# Nanobody mutations at the surface of a PTS sugar transporter subunit IIA

The site on this target, the PTS sugar transporter subunit IIA from Holdemanella, poses a problem of mixed chemistry. Flexible methionines and aromatic rings lie among charged side chains and backbone polar groups, so a binder must cover greasy surface without burying polar atoms that lack partners.

Target sequence: MLSIFKRKEKEVNTVVCSDDEFVAVANGTLVPLESVSDPAFASKMMGDGIAIELSEGTICAPCNGTLDVAYPTGHAFGITRNDGVGMIIHIGVNTVESNGKGFEVLASQGQTVKAGDPLVKVDLKTLSKKYDMVTMLIVTDPNEKEISFIDCQEVKKGQVISK

Starting nanobody (VHH): QVQLVESGGGSAQPGGSLRLSCAVSGSIHKYDNMGWFRQAPGKQRELVARISSRGRYTNYADSVKGRFTISRDNGWNTVYLQSNSLKPEDSAVYYCNVLQINEKTFSWTSYWGQGTQVTVSS

Structure prediction before any mutation:
Amino acid sequence: MLSIFKRKEKEVNTVVCSDDEFVAVANGTLVPLESVSDPAFASKMMGDGIAIELSEGTICAPCNGTLDVAYPTGHAFGITRNDGVGMIIHIGVNTVESNGKGFEVLASQGQTVKAGDPLVKVDLKTLSKKYDMVTMLIVTDPNEKEISFIDCQEVKKGQVISK
Amino acid sequence: QVQLVESGGGSAQPGGSLRLSCAVSGSIHKYDNMGWFRQAPGKQRELVARISSRGRYTNYADSVKGRFTISRDNGWNTVYLQSNSLKPEDSAVYYCNVLQINEKTFSWTSYWGQGTQVTVSS
């Protein structure tokens, strides 16, 4: 007897997030943005934010909102939170150079998302051989709100990281 | 090819003001990010203030919040730093920076000016 089909199990997103919160996009360690290896991010010339050293490769939406930009290379995403705050998620340093290798994009540009919804699968093992895979969360539009993050620590995917 | 020319530096007394200007010439898009950095002797270059594309959002170093104001004139491709309530610790060479972002690829190029000296007497 051959079992040639498994039904695709529906992934149930159990993340609880208010419309004014951000959550960790993956399991990992929060690190200061100033500590990343790319000067454009570390200097905050791209904007203020926080970074995460990834311990897993499935990256989720950091908030409830709209996915404004999903780059076909999978290395960056732009999201507008439901209260109007804009964020860029940039996965790794110089990872646009992979031309999509090691990235499996799971979300579509224009999609409404909830915090915890998957955006991209990242082959960390392969990509880490060539790239620093630190992932930057950059506030591009604070929409007149104060945005701050918890102290740098180990975090789990979907854990609230905003204050 | 982008060229940046800073002006408005010079000497000030504590509590004084200076207005720095950066004229941007060449092929520049009104959506590029612009900022000011500074470097004191023996220190690393640090961000002072940044203004985002379209000029809607600003960020400041903690040491200058409430005292310095960044702005831009999109019609003249100029960025300004109004530096009020100056302190001796604000003495540094100030550099203009333009970060030109290609939104289709999310890649960028950074351009720097030659710097202008600000000296606040102690």
């Amino acid at each position: 007897m051959l079992s040639i089909f498994k039904r695709k199990e529906k992934e149930v997103n159990t993340v609880v997030c208010s419309d004014d919160e951000f959550v960790a996009v993956a399991n990992g360690t929060l690190v200061p943005l100033e500590s990343v290896s790319d000067p454009a991010f570390a200097s905050k010339m791209m904007g203020d934010g926080i970074a995460i050293e990834l311990s897993e490769g499935t990256i989720c939406a950091p908030c409830n909102g709209t996915l404004d930009v999903a780059y076909p290379t999978g290395h960056a995403f732009g999201i507008t939170r439901n209260d109007g705050v804009g964020m860029i998620i940039h996965i790794g340093v110089n990872t646009v150079e992979s031309n999509g290798k090691g990235f499996e994009v799971l979300a579509s540009q224009g999609q409404t998302v909830k915090a915890g919804d998957p955006l991209v699968k990242v082959d960390l093992k392969t990509l880490s051989k060539k790239y620093d895979m630190v992932t930057m969360l950059i506030v591009t539009d604070p929409n007149e709100k104060e945005i701050s993050f918890i102290d740098c620590q180990e975090v789990k995917k979907g854990q609230v990281i905003s204050k | 090819q982008v060229q940046l020319v800073e002006s408005g530096g010079g000497s000030a007394q504590p509590g004084g003001s200076l207005r720095l200007s950066c004229a941007v010439s060449g092929s520049i898009h009104k959506y590029d990010n612009m900022g000011w950095f500074r470097q004191a002797p023996g220190k690393q270059r640090e961000l002072v203030a940044r203004i985002s594309s379209r000029g809607r959002y600003t960020n400041y170093a903690d040491s200058v919040k409430g005292r310095f104001t960044i702005s831009r004139d999109n019609g003249w491709n100029t960025v300004y730093l109004q530096s009020n309530s100056l302190k001796p610790e604000d003495s540094a060479v100030y550099y203009c920076n333009v970060l030109q972002i290609n939104e289709k690829t999310f890649s960028w190029t950074s351009y720097w000016g030659q710097g202008t000296q600000v000296t606040v007497s102690s």

All structures and outcomes here come from computational prediction, not from laboratory measurement. Residues are numbered sequentially along each chain, without an antibody numbering scheme. Every mutation is in the nanobody, and each mutant is compared with the baseline, the best design up to that point.

Initially, the nanobody's framework residues F37 and L47 rest against the target's S43 to M45 stretch. CDR2 reaches target M45 and D141, while CDR3 spreads across target A40, F41, M46, Y71 and their neighbours.

## 1. S52R

With S52R in CDR2, predicted binding is much weaker. The serine has no persistent contact with the target, and the arginine mutant cannot be placed reliably. Arginine might in principle pair with the target's nearby D141, but there may be too little room for so long a side chain.

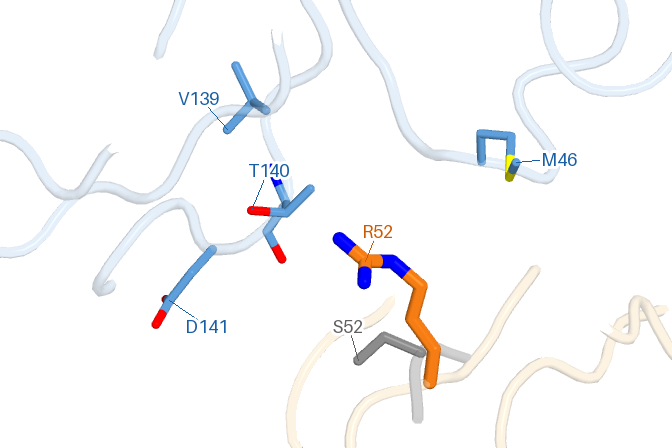
S52R laid onto the baseline pose near target M46, V139, T140 and D141, with the old side chain in gray, the new one in orange and target residues in blue. These views use one predicted model apiece and draw its polar contacts as dashes; the text follows the consensus of the predictions, so the two can differ.

## 2. Y57W and W108M

Combining Y57W in CDR2 with W108M in CDR3 is expected to reduce affinity sharply. In the baseline, Y57 hydrogen-bonds to target D141 and lies against P142, while W108 covers target A40, F41 and M46. The mutant's binding mode is uncertain. Losing either the hydroxyl or the broad indole surface could be responsible.

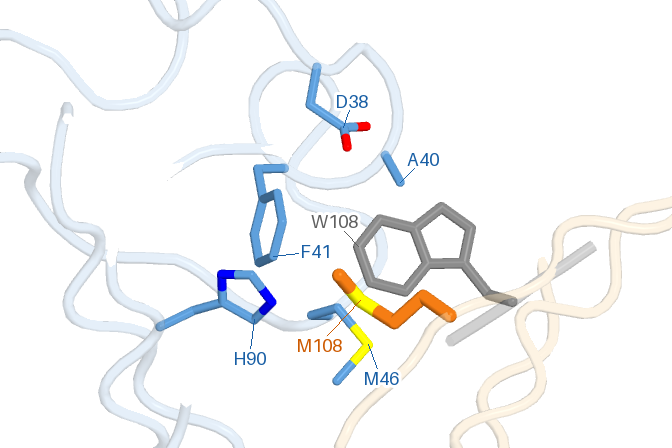
W108M beside target D38, A40, F41, M46 and H90.

## 3. N33I and Q100M

The pairing of N33I in CDR1 and Q100M in CDR3 comes out far behind in the prediction. N33 only grazes target M45, and Q100 makes no lasting contact. Both positions become hydrophobic, yet no dependable complex emerges. The original contacts do not explain this result.

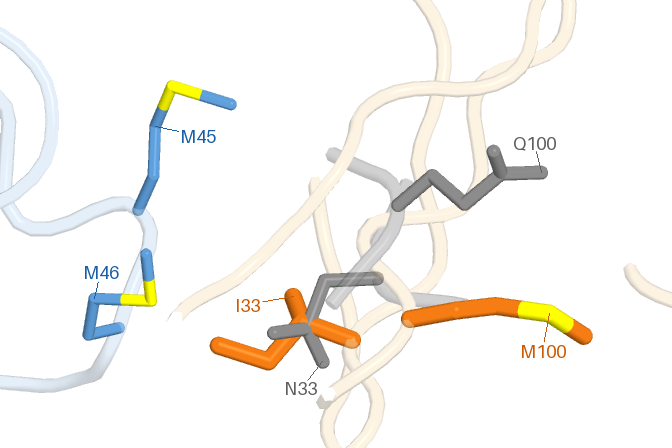
N33I and Q100M with target M45 and M46.

## 4. R50I and F106Y

R50I in CDR2, together with F106Y in CDR3, is predicted to be very harmful. R50 hydrogen-bonds to the backbone of target M45, which an isoleucine side chain cannot do. F106 nestles among target M46, Y71, A76, I88 and H90, where an added hydroxyl may be hard to accommodate. The mutant has no trustworthy pose, and either mutation could be the cause.

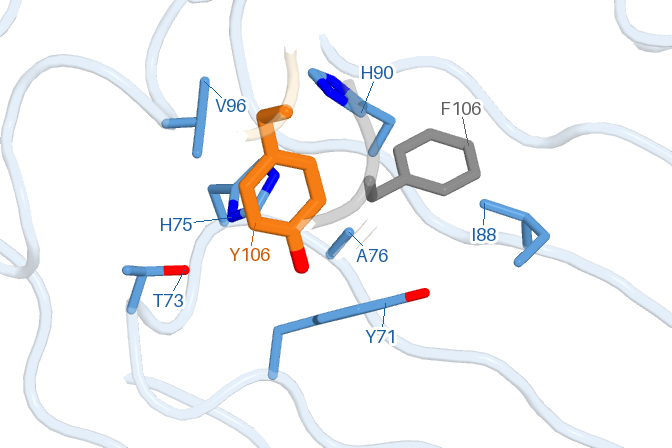
F106Y laid onto the baseline pose among target Y71, H75, A76, I88 and H90.

## 5. G35R

For G35R, at the end of CDR1, predicted binding is far weaker. The glycine just brushes target M45, and the arginine mutant finds no well-defined position on the target. The absence of a side chain probably leaves space for that methionine, which a bulky, charged group would crowd.

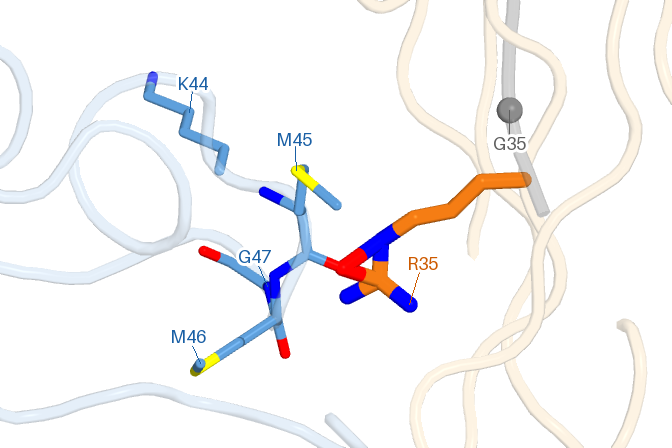
G35R next to target K44, M45, M46 and G47.

## 6. N33L and L99F

N33L in CDR1 and L99F in CDR3 are together expected to reduce affinity greatly. N33 has only marginal contact with target M45, but L99 fits against target A40, M45 and M46. The mutant's placement is unreliable. A rigid ring may be too large for the leucine's space, although N33L could also contribute.

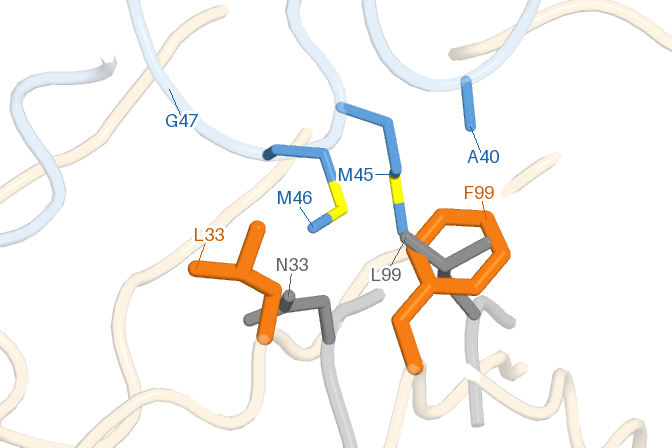
L99F and N33L near target A40, M45, M46 and G47.

## 7. N33I and Q100K

The pairing of N33I in CDR1 and Q100K in CDR3 comes out far ahead in the prediction and becomes the baseline. Where asparagine only grazed target M45, isoleucine presses against both M45 and M46, a natural match between nonpolar side chains. The nanobody's N97 also gains contact with target M45, while its Y57 loses the hydrogen bond to target D141.

Like the glutamine before it, K100 has no consistent contact with the target. Yet this mutant differs from mutant 3 only in having lysine there instead of methionine, so position 100 matters, perhaps through the shape or solvent exposure of CDR3. Neither mutation is tested alone, and the gain belongs to the pair.

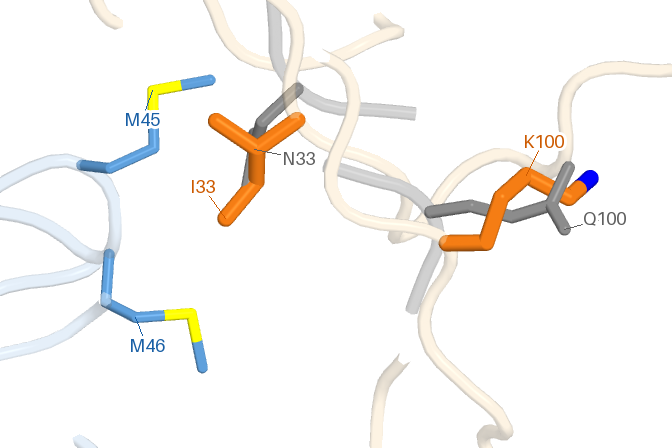
N33I and Q100K with target M45 and M46.

## 8. S52R

On the new baseline, S52R is predicted to be severely harmful. Again the serine has no lasting contact to lose, and again the arginine mutant cannot be placed with confidence. The repetition suggests a local problem of bulk or charge in CDR2.

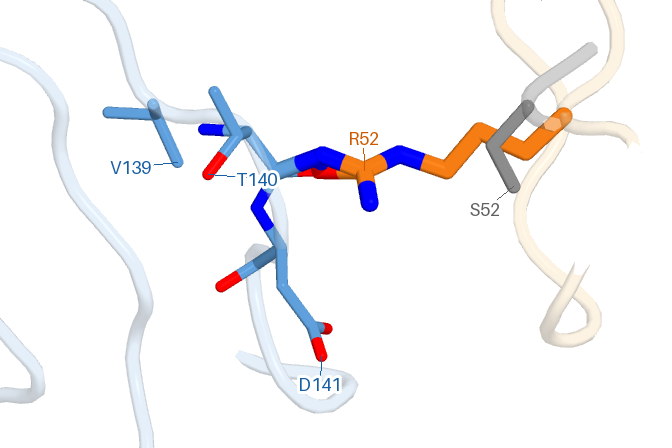
S52R near target V139, T140 and D141.

## 9. R56G

R56G in CDR2 is expected to enhance affinity, and it joins N33I and Q100K in the baseline. The arginine only skims target D141, and glycine makes no regular contact, but the neighbouring Y57 recovers its hydrogen bond to that aspartate. Removing the long side chain, or freeing the backbone, may let the tyrosine settle. An opposite charge near the target is not necessarily useful.

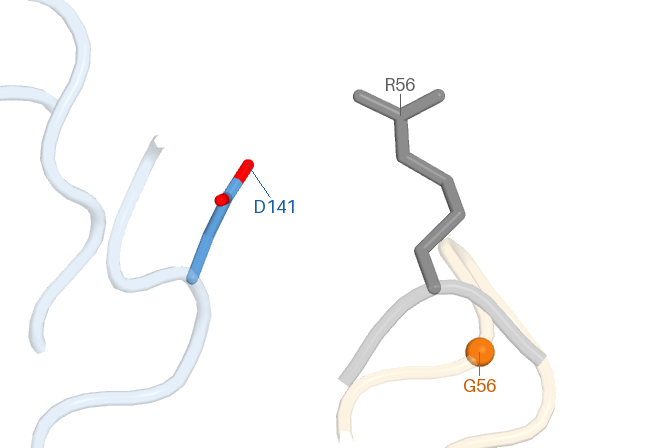
R56G beside target D141.

## 10. F106L

Predicted binding is weaker with F106L in CDR3. Leucine retains the phenylalanine's contacts with target Y71, A76, I88 and H90, but the backbone hydrogen bond that F106 makes to target H75 in this baseline disappears. The nanobody's Y57 also leaves target D141 to touch T140 and hydrogen-bond to the D48 backbone. Leucine seems to suit the pocket's chemistry while filling it less well than a flat ring.

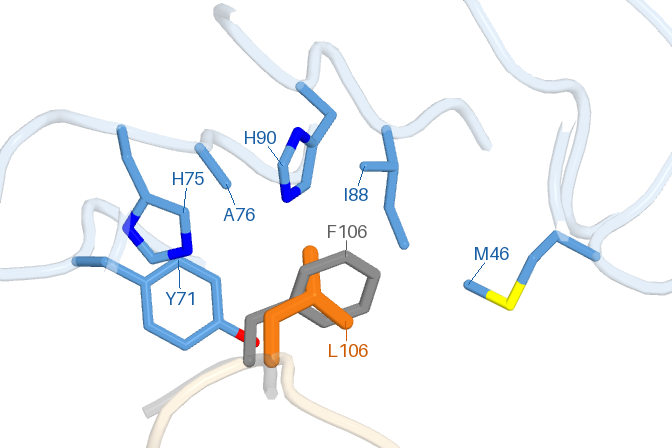
F106L among target M46, Y71, H75, A76, I88 and H90.

## 11. I101L

The CDR3 mutation I101L leaves the design far behind in the prediction. I101 lies against target M46, whereas the leucine mutant yields no credible complex. The two residues are isomers, so shape is the likelier issue: branching close to the backbone may position the side chain or steady the loop.

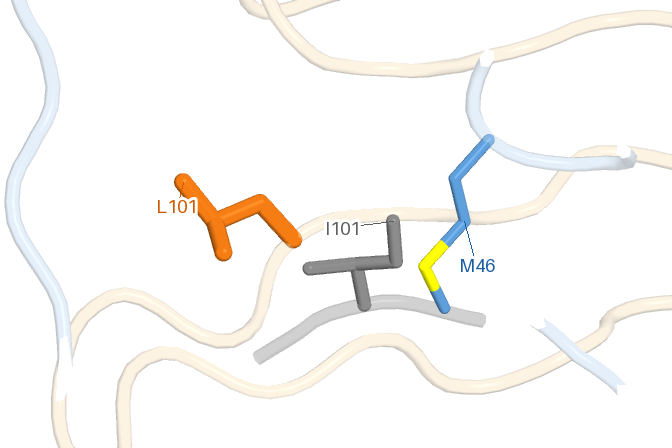
I101L against target M46.

## 12. Y57W and F106L

Y57W with F106L is expected to reduce affinity substantially. The mutations replace the tyrosine that bonds to target D141 and the ring beside target Y71 and I88, and the resulting pose is uncertain. F106L alone has a milder effect and preserves a defined interface, so Y57W appears to add damage, plausibly through greater bulk and the missing hydroxyl.

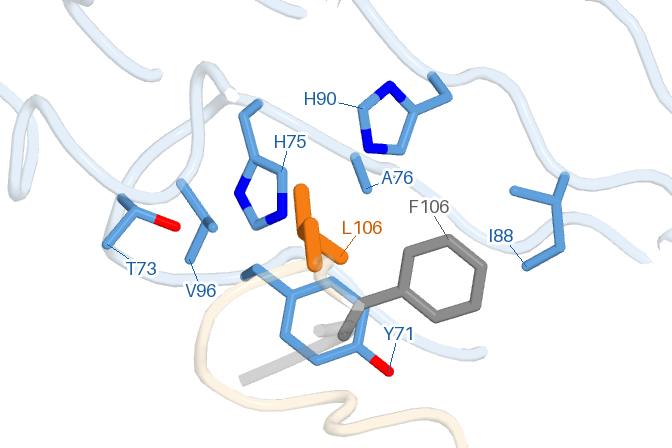
F106L laid onto the baseline pose near target Y71, H75, A76, I88 and H90.

## 13. N97W and L99Y

Predicted binding is much weaker when CDR3 carries N97W and L99Y, and the nanobody shifts on the target. N97 touches target M45 in the baseline, but W97 only brushes P39. Y99 trades the leucine's contacts with target A40, M45 and M46 for contacts with D38 and P39, including a hydrogen bond to D38.

The nanobody's Y31 and S107 gain contact with target M46 and V96, respectively. However, its I33 loses target M46, and its F37 loses target S43 and M45. The larger rings apparently displace the nanobody from the methionines, and the new contacts do not compensate.

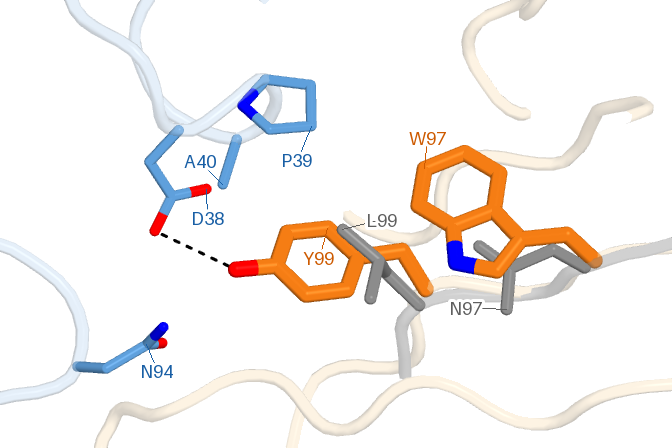
L99Y and N97W near target D38, P39, A40 and N94, with the old binder laid onto the new pose.

## 14. R50V and E103D

R50V in CDR2 plus E103D in CDR3 is predicted to be highly harmful. Valine still touches target M45 but lacks the arginine's hydrogen bond to its backbone, while D103 keeps the glutamate's backbone bond to target Y71. The nanobody's F106 gains contact with target M46, but its L47 loses target K44 and M45, and its Y57 no longer bonds to target D141. These changes point toward R50V, without excluding a role for E103D.

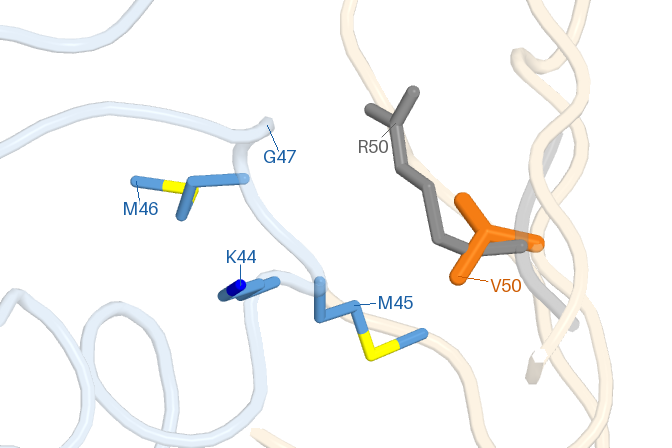
R50V beside target K44, M45, M46 and G47.

## 15. I33M and W108T

The mutant bearing I33M in CDR1 and W108T in CDR3 falls far behind in the prediction, with no reliable binding mode. I33 covers target M45 and M46, and W108 spans target A40, F41, M46 and H90. Threonine is too small to replace that indole surface, and methionine is more flexible than isoleucine, so both mutations may contribute.

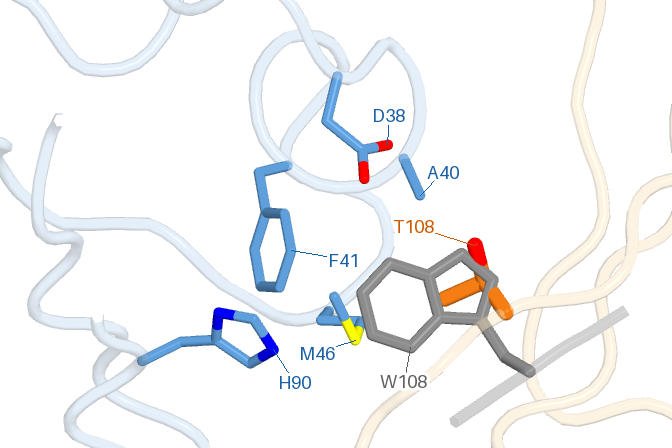
W108T near target D38, A40, F41, M46 and H90.

## 16. L99V

L99V in CDR3 is expected to reduce affinity steeply. Leucine reaches target A40, M45 and M46, but the valine mutant has no settled pose. The shorter side chain probably leaves a gap. Alongside the paired mutations to aromatic residues at this position, the result suggests a narrow size preference.

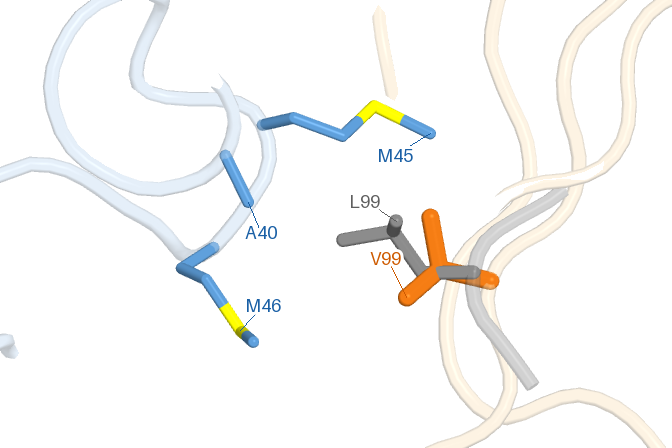
L99V laid onto the baseline pose with target A40, M45 and M46.

## 17. R50M and L99F

With R50M and L99F, predicted binding is far weaker and the complex is poorly defined. Methionine approximates the arginine's length but cannot reproduce its hydrogen bond to the target M45 backbone. Phenylalanine may crowd the leucine's site by target A40, M45 and M46. Their effects cannot be separated.

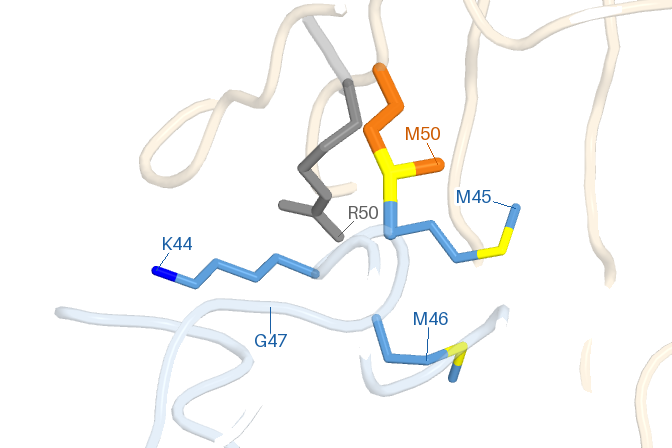
R50M beside target K44, M45, M46 and G47.

## 18. F106I

F106I in CDR3 is predicted to be strongly harmful. Phenylalanine contacts target Y71, A76, I88 and H90 and bonds through its backbone to H75, while the isoleucine mutant cannot be positioned reliably. Since leucine does less damage here, early branching may distort the loop or limit its reach into the pocket.

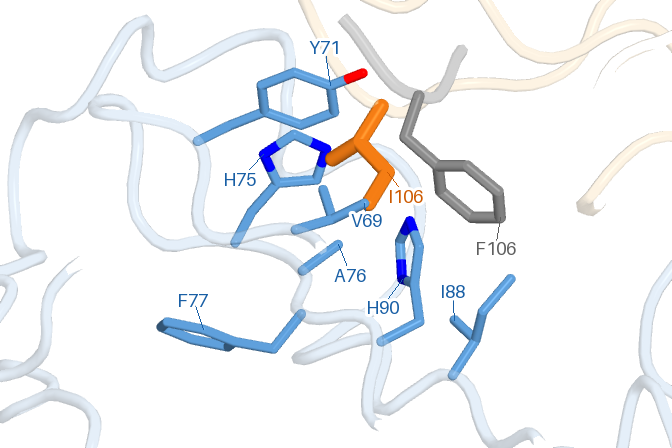
F106I among target Y71, H75, A76, I88 and H90.

## The best design and what the target wants

The best design is mutant 9, carrying N33I, R56G and Q100K. Its predicted binding is much stronger than that of the starting nanobody, and its interface is modelled with confidence.

Final sequence: QVQLVESGGGSAQPGGSLRLSCAVSGSIHKYDIMGWFRQAPGKQRELVARISSRGGYTNYADSVKGRFTISRDNGWNTVYLQSNSLKPEDSAVYYCNVLKINEKTFSWTSYWGQGTQVTVSS

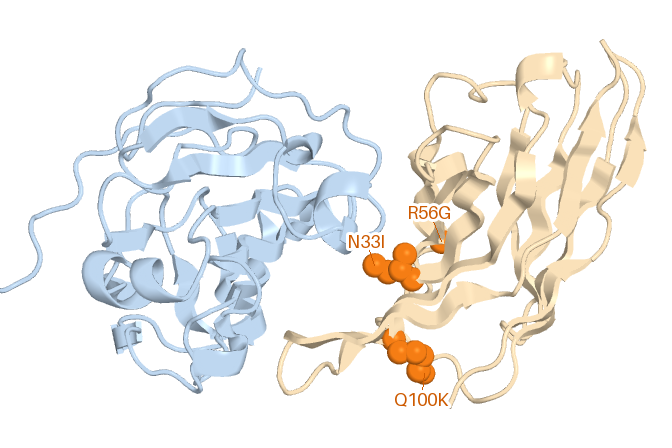
The final complex, with the target in pale blue, the nanobody in pale orange and the side chains that differ from the start as orange spheres.

The predictions favor a close-fitting, largely nonpolar cradle around target M45 and M46. The nanobody builds it from I33, L99 and I101, supported by F37, L47 and N97, with G35 apparently leaving room. Shape matters as well as hydrophobicity: leucine is preferred to valine at position 99, and isoleucine to leucine at 101.

Beside this cradle, the predictions favor phenylalanine at 106 for the pocket lined by target Y71, A76, I88 and H90. Tryptophan at 108 covers target A40 and F41, although its replacements are tested only in pairs.

The favored polar contacts are R50 to the target M45 backbone, Y57 to target D141, and the CDR3 backbone at 103, 105 and 106 to target Y71 and H75. Glycine at 56, and lysine at 100 in company with I33, are also preferred despite making no lasting contact.

The predictions argue against arginine at 35 or 52 and smaller aliphatic residues at 106. More tentatively, because the evidence comes from paired mutations, they also disfavor aromatic rings at 97 or 99, tryptophan at 57, and hydrophobic replacements for R50.